# Nanobody design against the phosphocarrier protein HPr

The starting design is a 119-residue nanobody (VHH) with no reliably predicted way of sitting on its target, the bacterial phosphocarrier protein HPr. Nothing here is measured in a lab: structures and outcomes alike are computed.

Target sequence: MKEFKYTIKDPVGIHARPAGLLVKELTAFSSNVSIHRGEDSCDGKKLLAMMKLRVKQGEEIILRVEGPDEDAATAAAKAFIESTL

Starting design: EVQLVESGGGLVKPGGSLRLSCAASGFTFSKYFNFWFRQAPGKEREFVSAINKDGRTYYADSVKGRFTISRDNAKNSLYLQMNSLRAEDTAVYYCVTNVRYGSRYRLYWGQGTLVTVSS

Computed backbone of the complex, before any changes:
């Protein structure tokens, strides 16, 4: 299992365009991905669920990745998030 | 049969450059997510760079601005141009692709090519 913590910099937070692109990136991997905002969490491969987390600028998320390709999945997600959100 | 063969590693002085190549057979690079990972002695494997099927590129912070990933679809080859090399870049570099078979993706790793950066 891999874990990645990140504080959102995007002024709109996790909104539809970057969320859709992130989901697209993550669906290329077999690993399970969850995104955590405090006590709430969602499947990182489900666009509507990610949008319902309502993550805002300045909030910390935790990405948790577990599966046979977890190293690659975490690396891709981290690179995308750091460059986009 | 999926095969990945890296080449281009070697000994280079700090500040120097190397270009790594990876030839693929058994699949088409442009259909999948392609990566360079590296592993230094005594350390875990770490992400270096990636290119997705749409051609968007990603870099670890430690290599951003110094390394460039590229893909030649006609030659079915993946490249890593490494400039301004530092001692901490010394590692075995792996070409990695996340290939789909059926309903699942599976990581395929090359054998690695050694890059040594030393005075």
């Amino acid at each position: 299992m891999k874990e990645f913590k990140y504080t959102i910099k995007d002024p709109v937070g996790i909104h539809a365009r970057p969320a859709g692109l992130l989901v697209k990136e993550l669906t290329a991997f077999s690993s399970n991905v969850s995104i955590h905002r405090g006590e709430d969490s969602c499947d990182g491969k489900k666009l509507l669920a990610m949008m319902k987390l309502r993550v805002k600028q300045g909030e910390e998320i935790i990405l948790r990745v577990e599966g046979p390709d977890e190293d690659a999945a975490t690396a891709a997600a981290k690179a995308f998030i750091e460059s986009t959100l | 049969e999926v095969q990945l063969v890296e080449s281009g590693g070697g000994l280079v002085k700090p500040g120097g450059s190397l270009r790594l190549s990876c030839a693929a057979s058994g699949f088409t690079f442009s259909k999948y997510f392609n990566f360079w990972f590296r592993q230094a002695p005594g350390k875990e494997r770490e992400f270096v760079s990636a290119i997705n099927k749409d051609g968007r590129t990603y870099y670890a912070d430690s290599v951003k601005g110094r390394f460039t990933i590229s893909r030649d679809n006609a030659k079915n080859s993946l490249y890593l141009q490494m400039n301004s090399l530092r001692a901490e870049d010394t590692a075995v570099y792996y070409c990695v692709t996340n290939v789909r078979y059926g309903s699942r993706y599976r990581l395929y790793w090359g054998q690695g090519t050694l890059v040594t950066v030393s005075s």

Residues are numbered sequentially along each chain, not by an antibody scheme. Edits are always to the binder, and each mutant is made from, and compared with, the best design so far.

## The three CDR loops

The first mutant pairs N52H in CDR2 with N98D in CDR3. Predicted verdict: a loss. One amide becomes an imidazole ring and the other an acid. Neither design has a dependable placement, so contacts cannot explain the result.

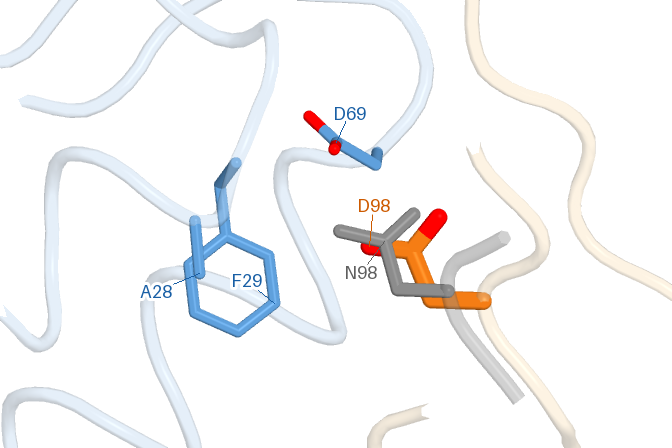
N98D near target A28, F29 and D69, with the old side chain gray, the new one orange and target residues blue, as in all close-ups. Each close-up shows one of several predicted models, with close polar atoms joined by dashes; a bond that most other predictions lack is treated as absent in the text.

For the F33Y and F35Y mutant, we'd expect weaker binding than the starting design's. Each CDR1 ring gains a hydroxyl and becomes more polar, but what these rings face remains uncertain.

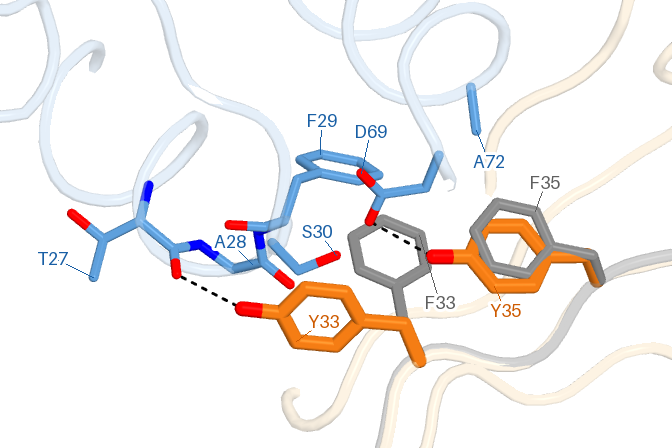
F33Y and F35Y near target A28, F29, D69 and A72, with the old binder laid onto the new pose.

The verdict on L107I is reduced predicted binding. This CDR3 side chain stays hydrophobic while its branch moves closer to the backbone. There is no trustworthy pose to show why that matters.

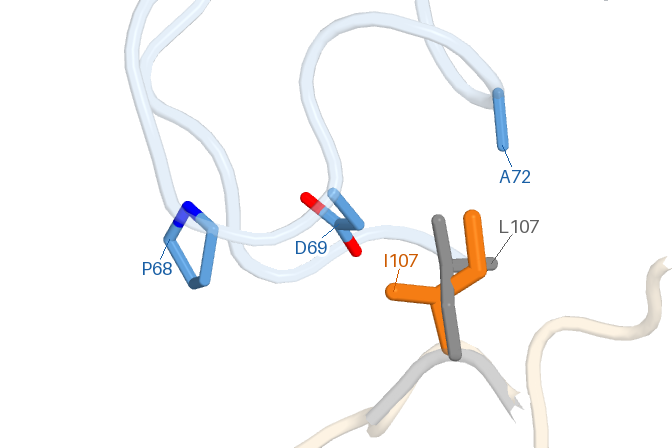
L107I beside target P68, D69 and A72.

Swap in R56N and Y105V, and the nanobody is modelled as a weaker binder. CDR2 gives up a positive charge and CDR3 an aromatic ring, with the placement still unresolved. The starting design stays.

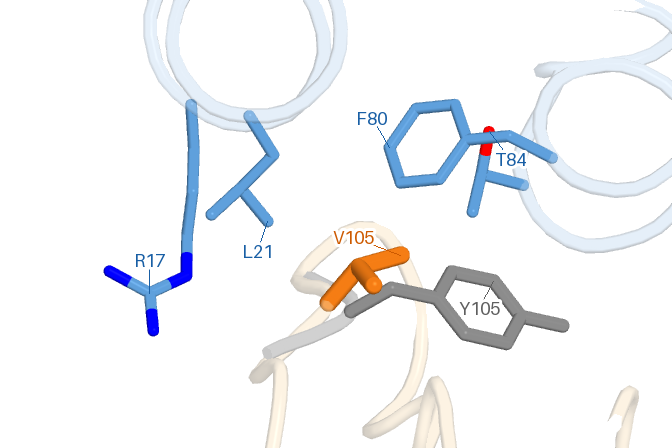
Y105V with target R17, L21, F80 and T84, the old binder laid onto the new pose.

Next is F33M. Computed verdict: a loss. A flexible thioether replaces the CDR1 ring. The position may prefer a flat, rigid side chain, though there are no reliable contacts here to support that.

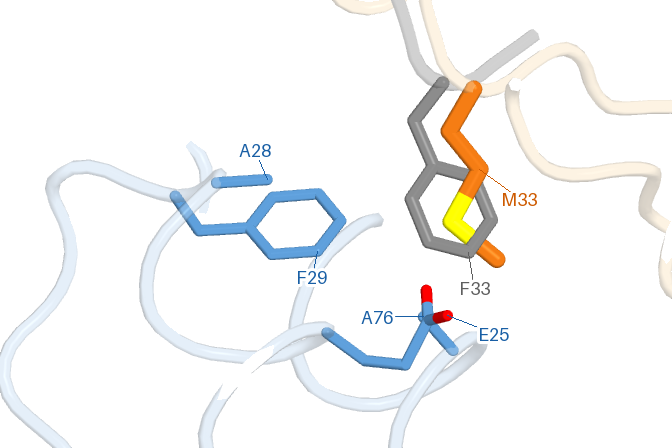
F33M among target E25, A28, F29 and A76.

With K53R and L107E, we'd expect stronger binding than the starting design's. A well-defined pose now emerges. R53 in CDR2 has no consistent partner, while E107 in CDR3 lies against target D69 and D71 and hydrogen-bonds to the backbone of target D71 and A72.

Unlike leucine, glutamate can accept hydrogen bonds from backbone NH groups, which are often exposed at the start of a helix. That plausibly outweighs repulsion from nearby target D71, although neither edit is tested alone. Both are carried forward.

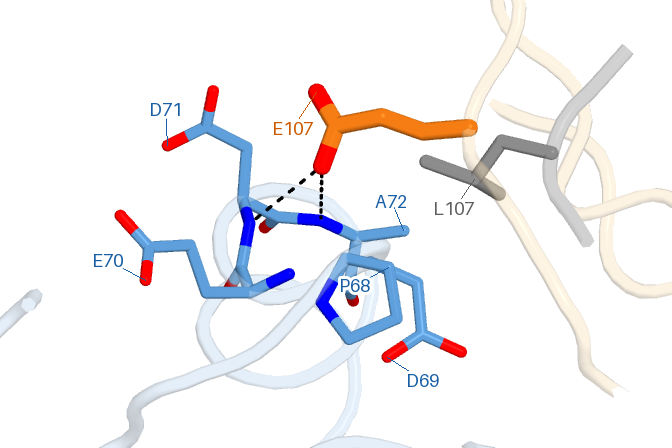
L107E beside the target stretch from P68 to A72.

## The target's helical face and flanking loops

The verdict on F33T is sharply reduced predicted binding. In the best design so far, binder F33 nestles against target E25, F29 and A76; the mutant has no clear placement. Small, polar threonine probably cannot cover this largely nonpolar patch, which fits the earlier setback with methionine if ring shape matters too.

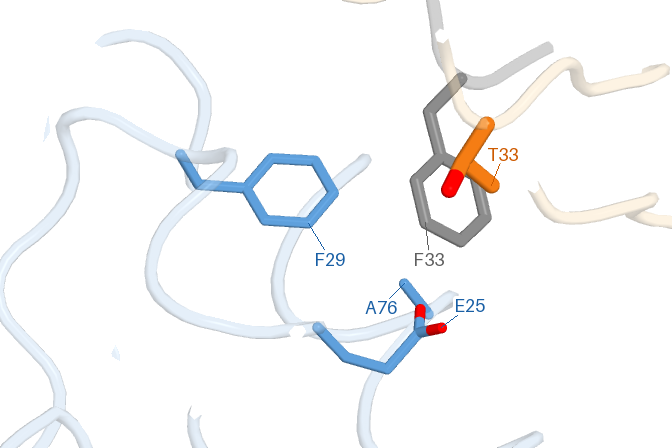
F33T facing target E25, F29 and A76.

Swap in R56W and Y105W, and the prediction is a much weaker binder. Beforehand, binder R56 rests on target F80, while Y105 touches target A28 and makes a backbone hydrogen bond to target S30. Afterwards the pose is uncertain. The bulky indoles may fit poorly, but their effects cannot be separated.

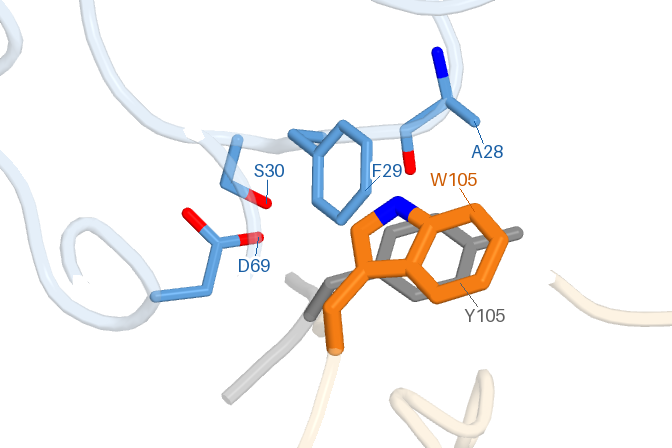
Y105W near target A28, F29, S30 and D69.

N98P comes together with E107S. Predicted verdict: a large loss. Binder N98 had hydrogen-bonded to target D69 and the backbone of target A28, while touching target F29, D69 and A72. Proline lacks that amide, and serine may be too short to reach the target backbone held by E107. No dependable pose remains, and either edit could be responsible.

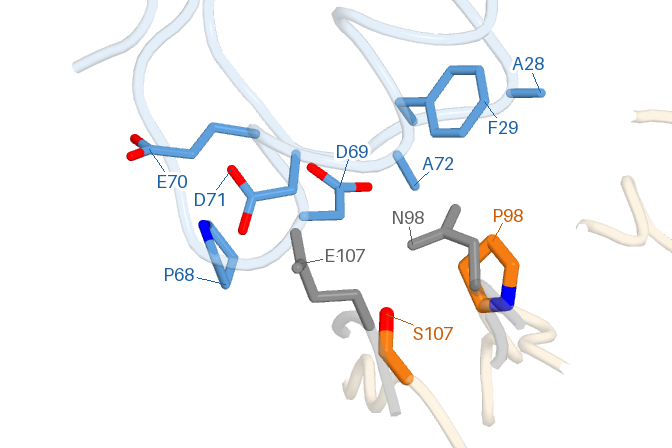
N98P and E107S with target A28, F29 and P68 to A72.

For the Y105L and R106H mutant, we'd expect binding far weaker than that of the best design so far. Binder R106 only grazes target P68 and D69, whereas Y105 lies against target A28. Losing the ring is a plausible cause, but the edits are coupled and the mutant cannot be placed reliably.

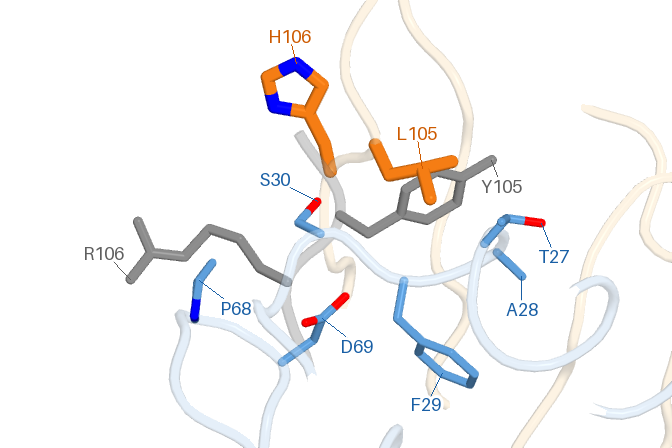
Y105L and R106H near target A28, S30, P68 and D69.

The verdict on Y58I, Y105V and E107H is greatly reduced predicted binding. Y58 in CDR2 had hydrogen-bonded to target E25 and covered target A79 and F80, a double role isoleucine cannot fill. The mutant also gives up the ring at 105 and the carboxylate at 107, and its pose becomes unclear. Any of the three could contribute.

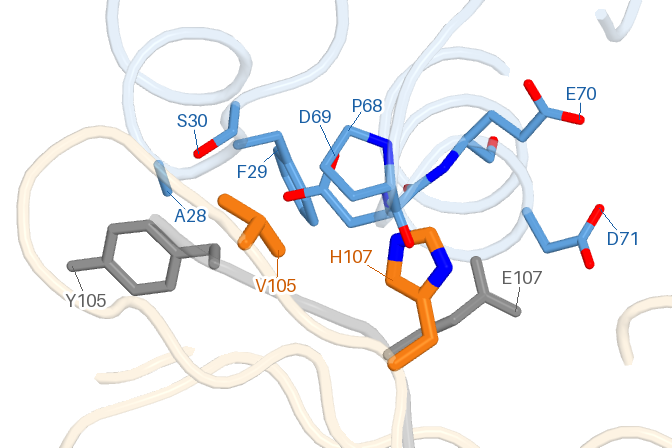
E107H and Y105V laid onto the earlier design's pose, near target A28, S30, D69 and D71.

Swap in R104Q, and the nanobody ends up a stronger binder in the prediction. The CDR3 arginine touched target S30 and hydrogen-bonded to its backbone. Glutamine drops that bond but meets both S30 and P68 of the target. Elsewhere, binder R53 gains a hydrogen bond to target T27 and contact with target A28.

The shorter, neutral side chain may let the binder settle more closely across the site. R104Q is kept alongside K53R and L107E.

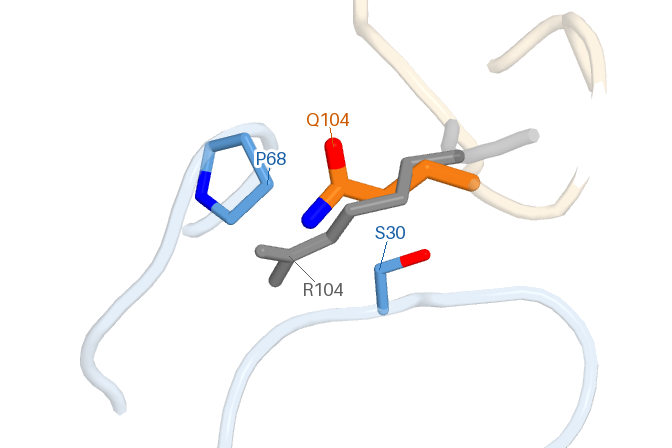
R104Q beside target S30 and P68.

## CDR3 and the target's acidic stretch

N98M, Q104I and E107H are tried together. Computed verdict: a large loss. Methionine cannot reproduce the hydrogen bonds of N98, isoleucine replaces the polar side chain beside target S30 and P68, and histidine removes the carboxylate at the backbone of target D71 and A72. Lost polar contacts are a reasonable explanation, though the mutant offers no firm pose to check.

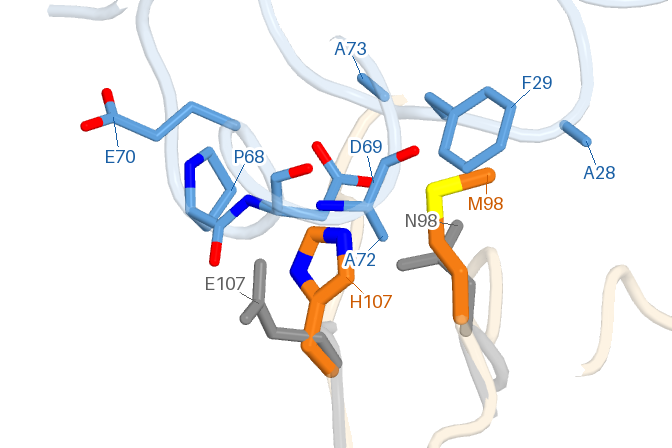
E107H and N98M laid onto the earlier design's pose, near target A28, F29, D69 and A72.

For Y58W with E107K, we'd expect much weaker binding than that of the best design so far. Lysine might seem suited to the target's acidic D69, E70 and D71, but its side chain cannot accept backbone hydrogen bonds as glutamate does. Tryptophan, meanwhile, adds bulk and removes the hydroxyl available to target E25. Either change could explain why the pose is no longer defined.

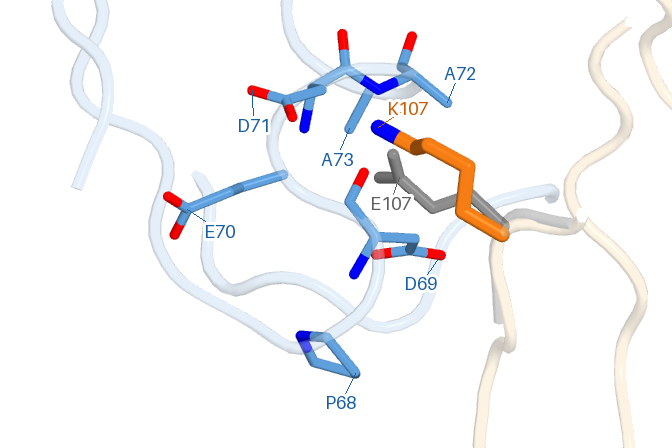
E107K laid onto the earlier design's pose, beside target P68 to A73.

## The CDRs around target T27 to S30

The verdict on F29L, in the binder's CDR1, is reduced predicted binding. Neither side chain keeps a contact with the target, yet the hydrogen bond from binder R53 to target T27 disappears. The effect looks indirect, perhaps through the way the binder's own F29 supports its loops.

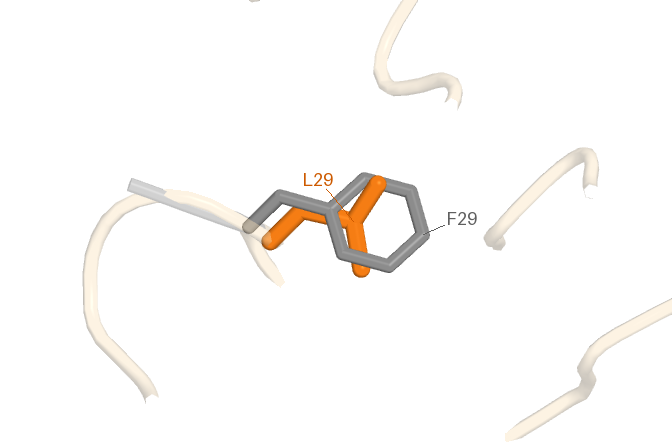
The binder's F29L edit, with no target residue close enough to be drawn.

Swap in N98P and Y105H, and the modelled binder is far weaker. Binder Y105 now spans target A28 and F29, a nonpolar surface that the smaller, more polar histidine may cover badly. Proline also removes the hydrogen bonds of N98. With the placement uncertain, the cost cannot be assigned to one edit.

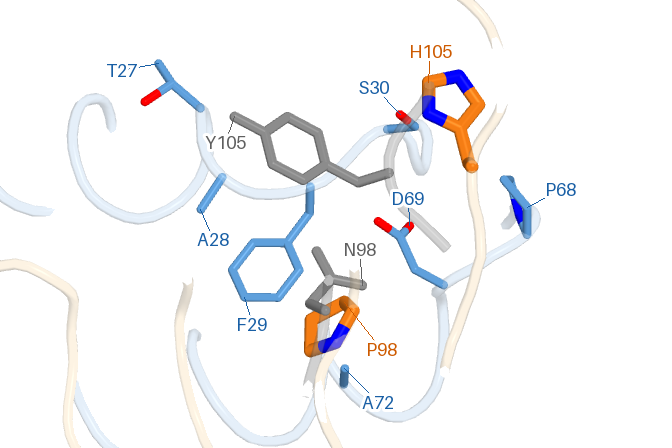
Y105H and N98P laid onto the earlier design's pose, near target A28, F29, S30 and D69.

The next mutant combines R53L, R56F and N98M. Predicted verdict: a large loss. Three polar side chains become hydrophobic, removing the groups that bond to target T27, A28 and D69 and replacing the arginine on target F80. No reliable pose results, suggesting that extra hydrophobicity does not make up for these specific contacts.

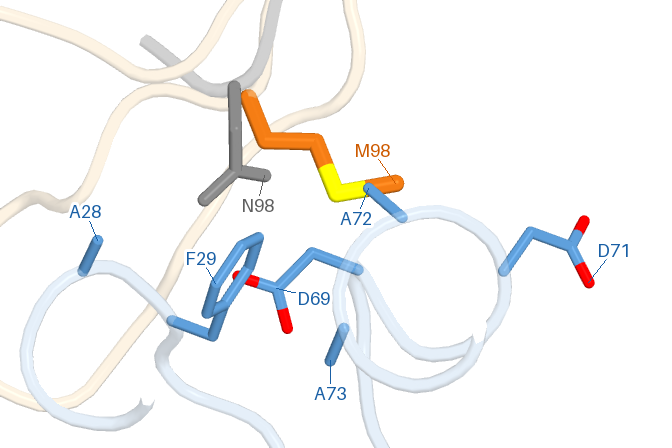
N98M laid onto the earlier design's pose, among target A28, F29, D69 and A72.

For R53T alone, we'd expect binding far below that of the best design so far. Arginine hydrogen-bonds to target T27 and leans on target A28, while threonine makes no lasting contact, probably for lack of reach. Binder R56 also loses its contact with target F80, so the effect extends along CDR2.

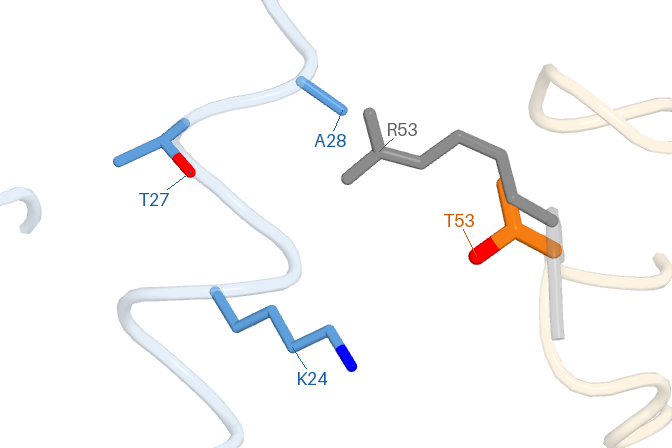
R53T near target K24, T27 and A28.

The verdict on K31D, N98P and S103G is greatly improved predicted binding. Position 31 in CDR1 has no stable target contact before or after, and G103 in CDR3 loses serine's faint touch on target S30. P98 gives up the asparagine's hydrogen bonds but stays against target F29, D69 and A72. Elsewhere, binder F33 gains contact with target A28, and E107 adds a backbone-to-backbone hydrogen bond with target P68.

Rigid proline and flexible glycine may together reshape CDR3 favorably, but no edit is isolated. Both earlier mutants carrying N98P fared badly, perhaps because they also replaced E107 or Y105, or because proline needs its new companions. All three edits are kept.

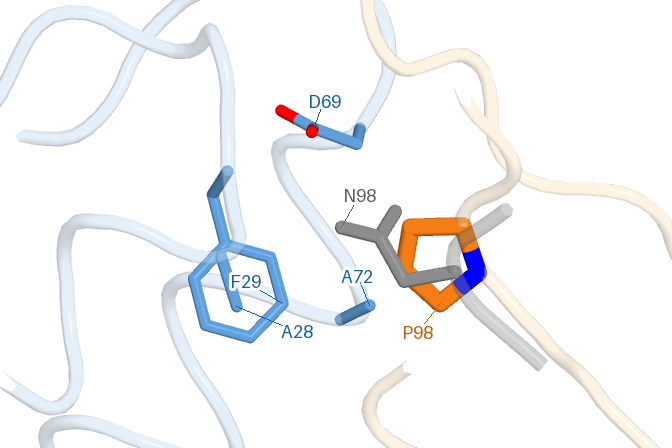
N98P among target A28, F29, D69 and A72.

## The whole interface

The best design overall carries K31D, K53R, N98P, S103G, R104Q and L107E. It is predicted to bind far better than the start, with a confidently modelled interface.

Final design: EVQLVESGGGLVKPGGSLRLSCAASGFTFSDYFNFWFRQAPGKEREFVSAINRDGRTYYADSVKGRFTISRDNAKNSLYLQMNSLRAEDTAVYYCVTPVRYGGQYREYWGQGTLVTVSS

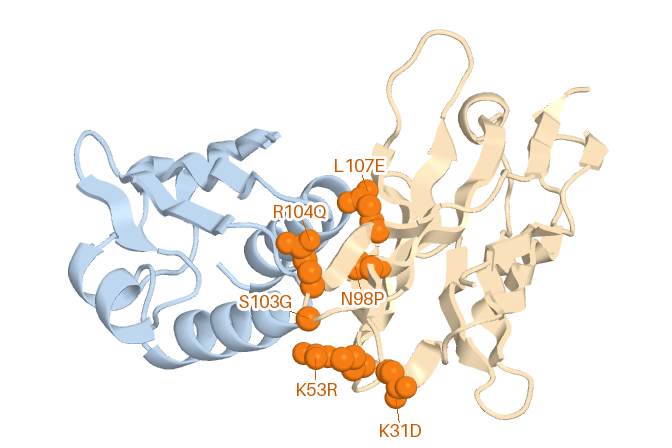
The whole final complex, with the target pale blue, the binder pale orange and side chains that differ from the start as orange spheres.

The predictions favor an aromatic surface over the target's alanine-rich helical face. Binder F33 covers target E25, A28, F29 and A76, and F35 covers target F29, A72, A75 and A76. Framework F37 and F47, never edited, extend that surface around target A75.

In CDR2, they favor side chains with reach and hydrogen-bonding ability. The evidence is clearest for R53, which bonds to target T27. Binder R56 rests on target F80 and bonds to target S83, N52 and Y58 bond to target E25, and D54 forms a salt bridge with target K24, though none of these is tested alone.

In CDR3, they favor glutamate at 107 against the target backbone from E70 to A72, tyrosine at 105 over target A28 and F29, and glutamine rather than arginine at 104 beside target P68. Proline at 98 is favored in the company of D31 and G103, with Y105 and E107 intact.

The predictions argue against replacing the ring at 33, cutting R53 down to threonine or swapping the binder's own F29 for leucine. Every mutant that replaces Y105 or E107 also fares worse, though always with other edits present. The target's acidic stretch is therefore no reason in itself to add positive charge: the favored design meets it with an acid that hydrogen-bonds to its backbone.